The target is an archaeal VapC family toxin from a type II toxin-antitoxin system.

Target sequence: MSKRKIEGIIDASTFYPLLKKVGKSAASLLTRLAILDLTKYELGNVIWKEHMLGLIDDWKNCIENWSKIIEEMQTYSIKIQHLKYVENIAIERNLTFYDASYIYVSEANNLKLITLDEDMLNKCKNSISLDKFLIEHP

Starting nanobody, numbered sequentially along the chain: EVQLVESGGGLVQPGGSLTLSCAASGSTSNINIMAWYRQAPGKKRELVAGISIDGVIAYMDSVKGRFTISRDNAKNSVYLQMNSLRAEDTAVYYCAAIILILGYRVYWGQGTLVTVSS

Here is the predicted structure of the unmutated complex.
Amino acid sequence: MSKRKIEGIIDASTFYPLLKKVGKSAASLLTRLAILDLTKYELGNVIWKEHMLGLIDDWKNCIENWSKIIEEMQTYSIKIQHLKYVENIAIERNLTFYDASYIYVSEANNLKLITLDEDMLNKCKNSISLDKFLIEHP
Amino acid sequence: EVQLVESGGGLVQPGGSLTLSCAASGSTSNINIMAWYRQAPGKKRELVAGISIDGVIAYMDSVKGRFTISRDNAKNSVYLQMNSLRAEDTAVYYCAAIILILGYRVYWGQGTLVTVSS
């Protein structure tokens, strides 16, 4: 199988609400998108927090279903040789290192960054909201 | 399932105006985005304008200031007001509905022809 065409990277702020809306039937959209390795930890933490708040009844089913979706998605990671570039973005743009990691991967790979986070939308030229992305790339 | 019916196309002179309408029927409670795309002969289908249920709007650059998209959520309808029409606006205009709840789906209408000529 040849290299899959990836149209954008989705951050946790957008990915978690999207997963809740689309459930298992999202493959045609989500296989066009990538995540960071970081995104898995962010999702796990959100599920834990929502369980503790009584907002999720069956966290095991949640993890199981989302793991199947994530398994089909391309995942990027930050490599050791790139840490200084990510740190520079975080410092210069006044972001956490975690947010800067999304920006770095987006800009280094010339990919859209799909986010609901206004700081990210203001601080990354490649960023776009989910609704605008879907209108432009149906 | 969602069915989309476009109306309002026709022949118009340059500088003229048309309003396109698209009504959705079927399982319409889940439509997140309604949008207009167009395809001229020999060209790829392109975005004209789109509007989400939350009011997020996008226009292609060449229609900004001339076209206005609006949506009536109660009627599951989307409208495209086209003003200052030019020959290059000649195309088949397609309505689309994008659903996110319980799965990602895009539904297309059959299209309505807009011809701008003297």

All structures, and all gains or losses in binding, are computed rather than measured.

The first variant is L100I, in the binder's CDR3, where leucine rests against target K21, V22 and L134. In the computational screen, it is predicted to weaken binding greatly relative to the start. No reliable bound arrangement emerges. Since the two side chains are isomers, the site probably cares about shape as well as hydrophobicity.

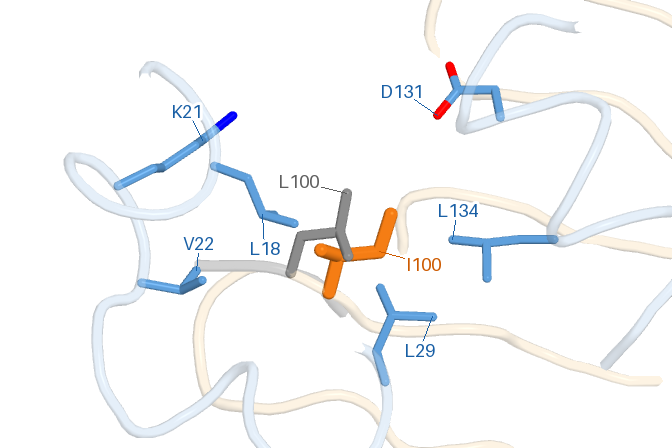
L100I near target K21, V22 and L134, with the old side chain gray, the new one orange and target residues blue. Throughout, dashed lines are the polar contacts of just the one model drawn; the text follows the consensus of the predictions, so the two can differ.

Y104W changes a CDR3 tyrosine that lies against target L29 and L134 and shares a backbone hydrogen bond with target S25. Should it be adopted, the target is expected to be held far more weakly. The complex cannot be modelled with confidence; the larger indole may fit poorly between these leucines.

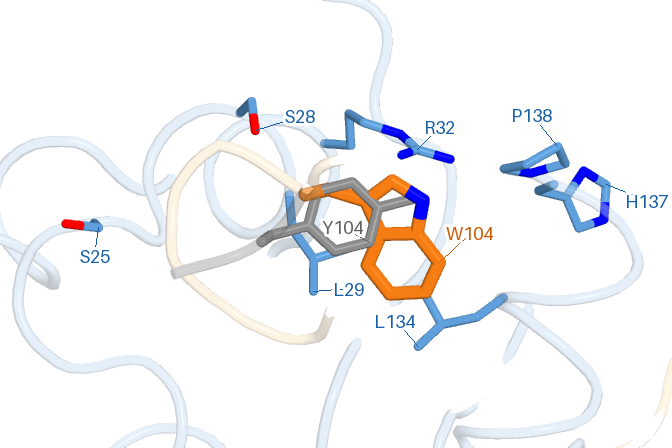
Y104W, overlaid on the earlier pose, with target S25, L29 and L134.

V56I lengthens a CDR2 side chain touching target D131. When it is applied, predicted binding weakens. The binder's placement becomes uncertain, so crowding by the extra carbon is only a possible explanation.

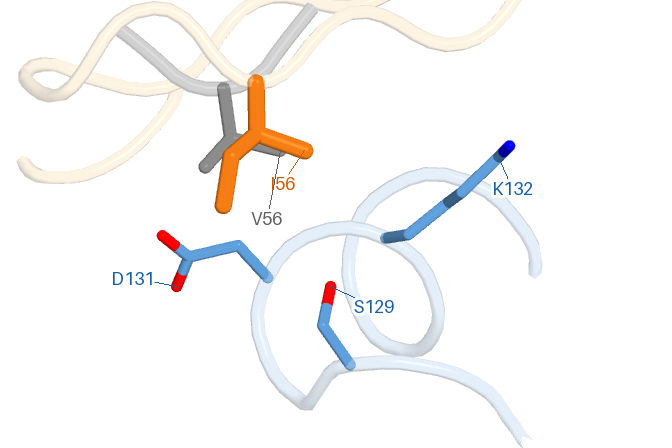
V56I beside target S129, D131 and K132.

A58S+Y104D alters both the tyrosine and a CDR2 alanine tucked against target K132 and I135. Checked computationally, the pair looks like a large downgrade, with no dependable pose. Both substitutions bring polar groups to largely nonpolar contacts, where shedding water could be costly, but their effects cannot be separated.

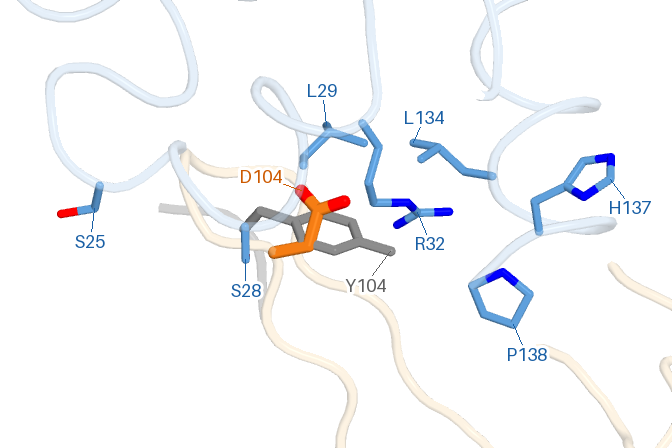
Y104D, overlaid on the earlier pose, with target S25, L29 and L134.

I99F+L102R changes two CDR3 residues: I99 has no lasting target contact, while the L102 backbone hydrogen-bonds to that of target K21. The screen predicts weaker binding and leaves the binding geometry unresolved. Arginine might be repelled by the lysine, or phenylalanine might disturb the loop.

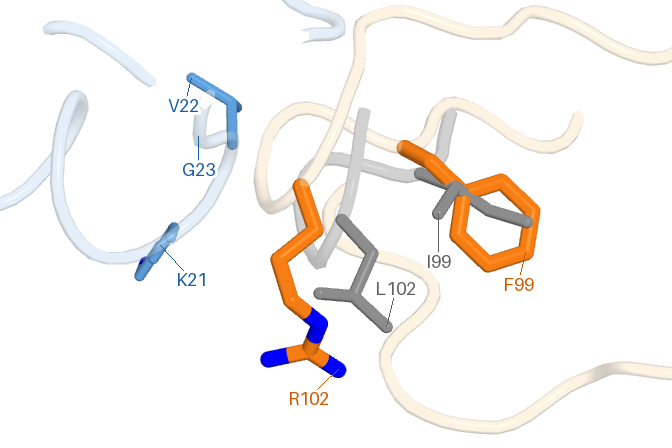
I99F+L102R, overlaid on the earlier pose, near target K21, V22 and G23.

S52D replaces a CDR2 serine that touches and hydrogen-bonds to target D131. With aspartate there, the target is expected to be held more weakly. No trustworthy pose is available, but exchanging a hydrogen-bond donor for a negative charge beside a carboxylate plausibly turns attraction into repulsion.

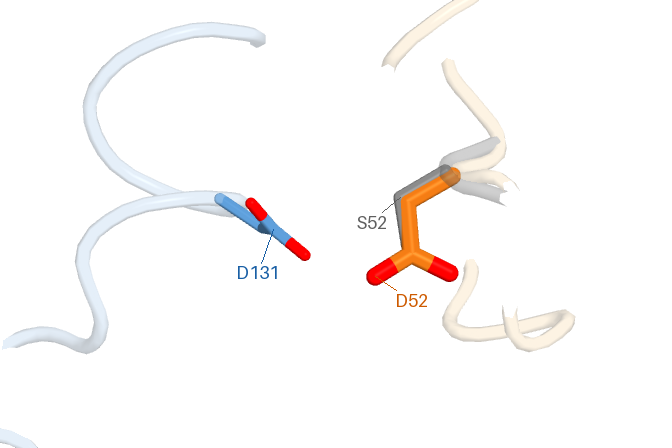
S52D, overlaid on the earlier pose, beside target D131.

I33F enlarges a CDR1 residue nestled against target D131, L134 and I135. When it is applied, modelled binding falls sharply and the binder has no clear placement. The rigid ring may be too bulky to sit against this helix. The starting design is still the current lead.

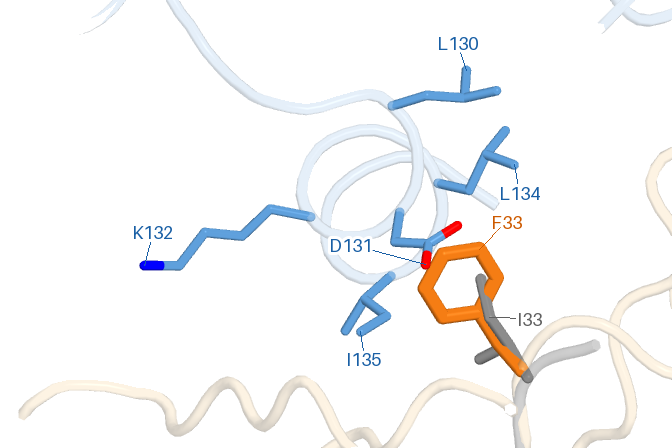
I33F, overlaid on the earlier pose, with target D131, L134 and I135.

L102G removes the side chain from the binder residue whose backbone pairs with target K21. By computation it looks like an upgrade, and it becomes the current lead. The bond to K21 persists, although the one between binder Y104 and target S25 is lost. A backbone contact needs no leucine, and glycine's conformational freedom may let the loop make it with less strain.

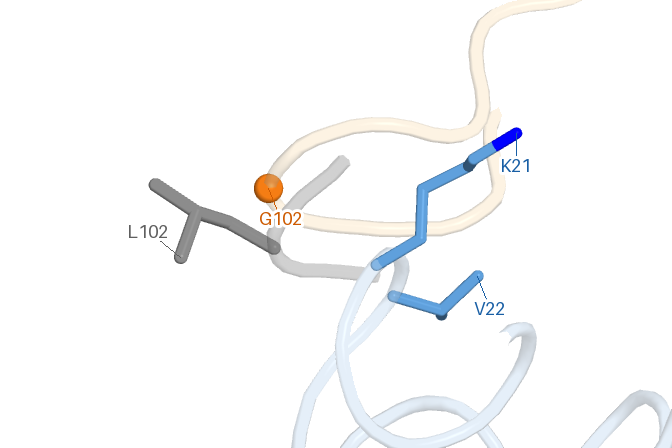
L102G beside target K21 and V22.

I98L+G102T replaces that glycine, still bonded to target K21, along with a CDR3 isoleucine that grazes target L134 and P138. The screen predicts much weaker binding than for the current lead and yields no convincing complex. Beta-branched threonine could restrict the loop, though a change in packing at position 98 could also be responsible.

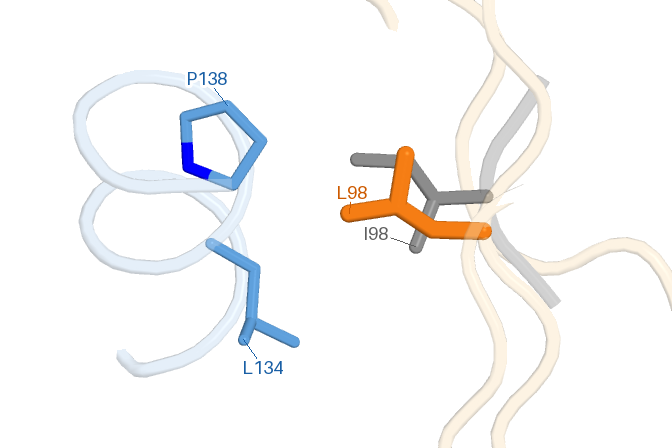
I98L near target L134 and P138.

N32H exchanges a CDR1 asparagine that hydrogen-bonds to target D131. Should histidine be adopted, the target is expected to be held more tightly, so this variant, which retains L102G, becomes the current lead. H32 keeps the hydrogen bond and also rests against D131. Its ring probably adds contact surface while preserving the polar interaction.

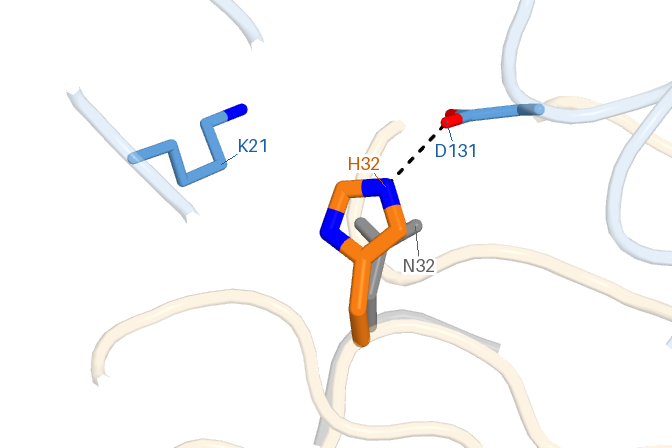
N32H with target K21 and D131.

H32N+I101F restores asparagine opposite target D131 and replaces a CDR3 isoleucine lying against target K21. When both are applied, predicted binding weakens greatly. N32 retains only the hydrogen bond. F101 reaches target K21 and V22, but binder L100 loses contact with K21, and binder G103 loses its backbone bond to V22. Giving up histidine likely explains part of the loss, and the phenyl ring may displace its neighbours.

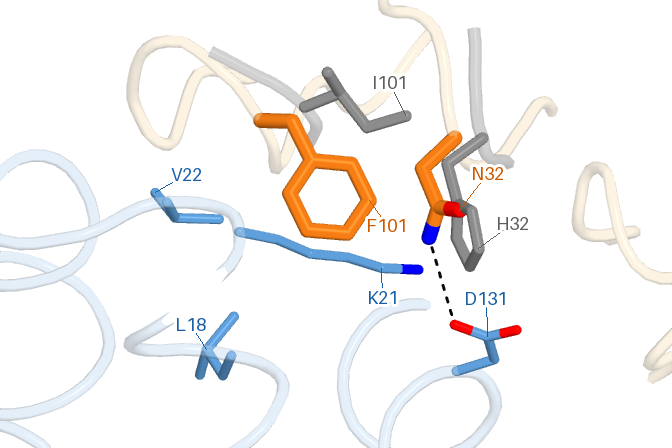
H32N+I101F with target L18, K21, V22 and D131.

N30D+I101E introduces acidic residues at CDR1 position 30, which makes no consistent target contact, and at position 101, which touches target K21. Checked computationally, this looks like an upgrade, and both substitutions join the current lead. D30 still has no steady partner, and E101 lies against K21. Binder Y104 regains its backbone bond to target S25 while losing contact with target L134. Negative charge near the lysine may help, but no salt bridge appears in this model, and neither substitution can be credited alone.

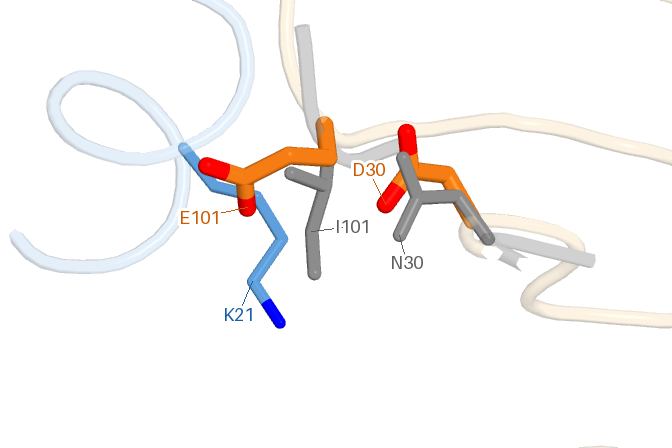
N30D+I101E with target K21.

E101Y puts an aromatic ring in place of the glutamate touching target K21. The screen predicts weaker binding. Tyrosine still meets K21, but binder L100 no longer does, and the backbone bond from binder Y104 to target S25 disappears. Both variants with a ring at 101 lose that L100 contact, suggesting that aromatic bulk here unsettles the loop.

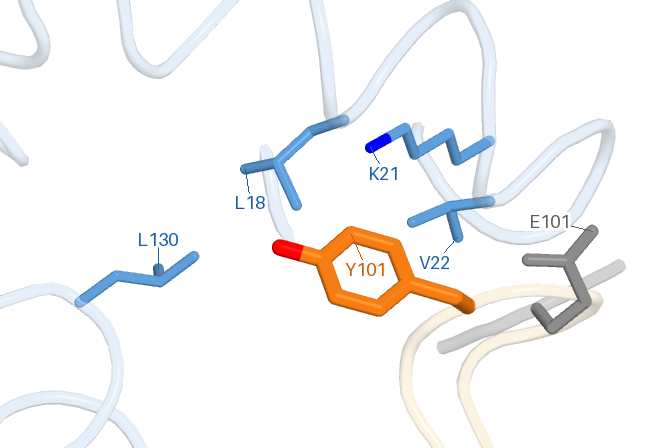
E101Y near target L18, K21, V22 and L130.

I51P changes a CDR2 residue that only brushes target I135. With proline there, the target is expected to be held far more weakly. The binder adopts a different pose, with P51 making a glancing contact with target L55. Proline lacks a backbone NH and may distort the strand supporting CDR2, which would explain a large effect from a residue with so little contact.

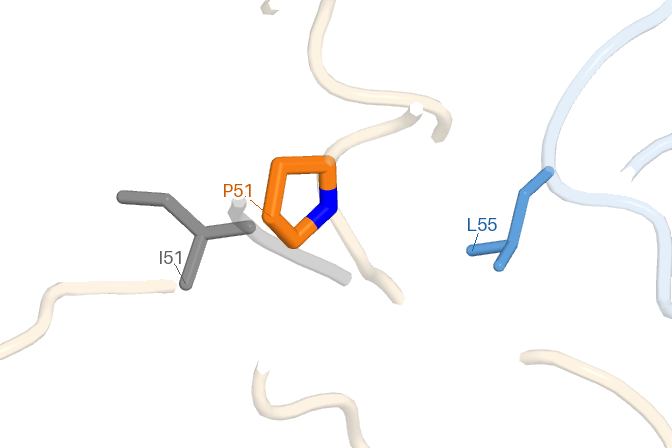
I51P near target L55, with the earlier binder overlaid on the variant's pose.

D54G removes a CDR2 carboxylate close to the similarly charged target D131. When it is applied, predicted binding stays about the same, and the current lead keeps D54. G54 makes no sustained target contact, while binder E101 gains a salt bridge to target K21. Both changes seem favorable, so the contacts do not explain the neutral result.

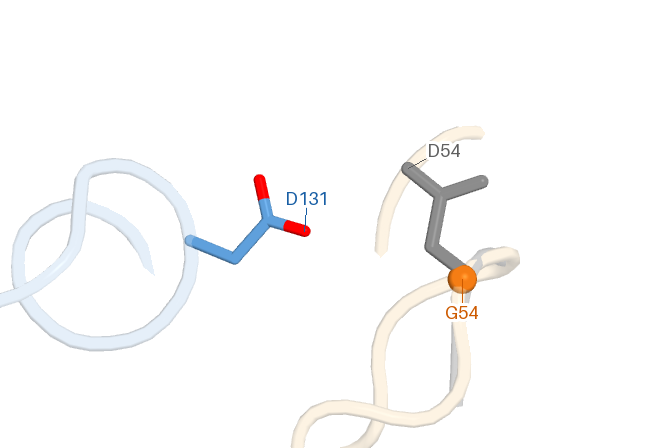
D54G beside target D131.

The best design overall carries N30D+N32H+I101E+L102G. It is predicted to bind far better than the start, and its interface is modelled with confidence.

Final sequence: EVQLVESGGGLVQPGGSLTLSCAASGSTSDIHIMAWYRQAPGKKRELVAGISIDGVIAYMDSVKGRFTISRDNAKNSVYLQMNSLRAEDTAVYYCAAIILEGGYRVYWGQGTLVTVSS

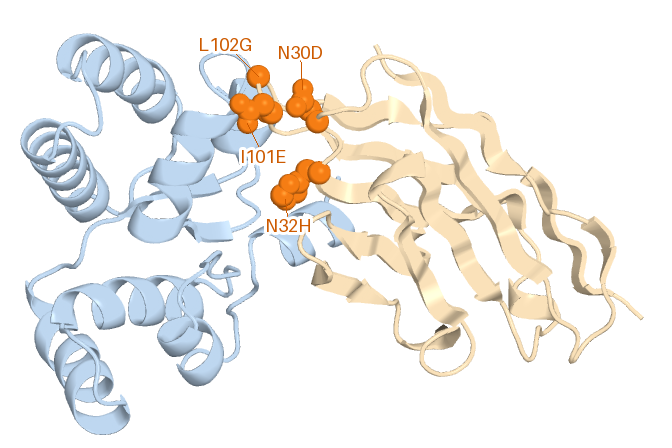
The final complex, with the target pale blue, the binder pale orange and side chains that differ from the start as orange spheres.

The predictions favor a binder that engages two patches of this target. Around target D131, they favor hydrogen-bond donors: histidine at binder position 32 and serine at 52. The surrounding helix, through target E136, is covered by the binder's aliphatic I33, V56, A58 and framework L47. Framework Y37 bonds to the backbone of target I135 and, with binder W108, touches target P138, although these framework positions are untested.

On the patch spanning target L18 to L29, the predictions favor a CDR3 with leucine at 100, glycine at 102 and tyrosine at 104, with positions 102 to 104 bonding to the backbone of target K21, V22 and S25. Glutamate at 101, introduced together with D30, appears to suit the neighbourhood of K21. They argue against aromatic rings at binder positions 33 and 101, larger side chains at 56 and 104, isoleucine at 100, aspartate at 52 and proline at 51.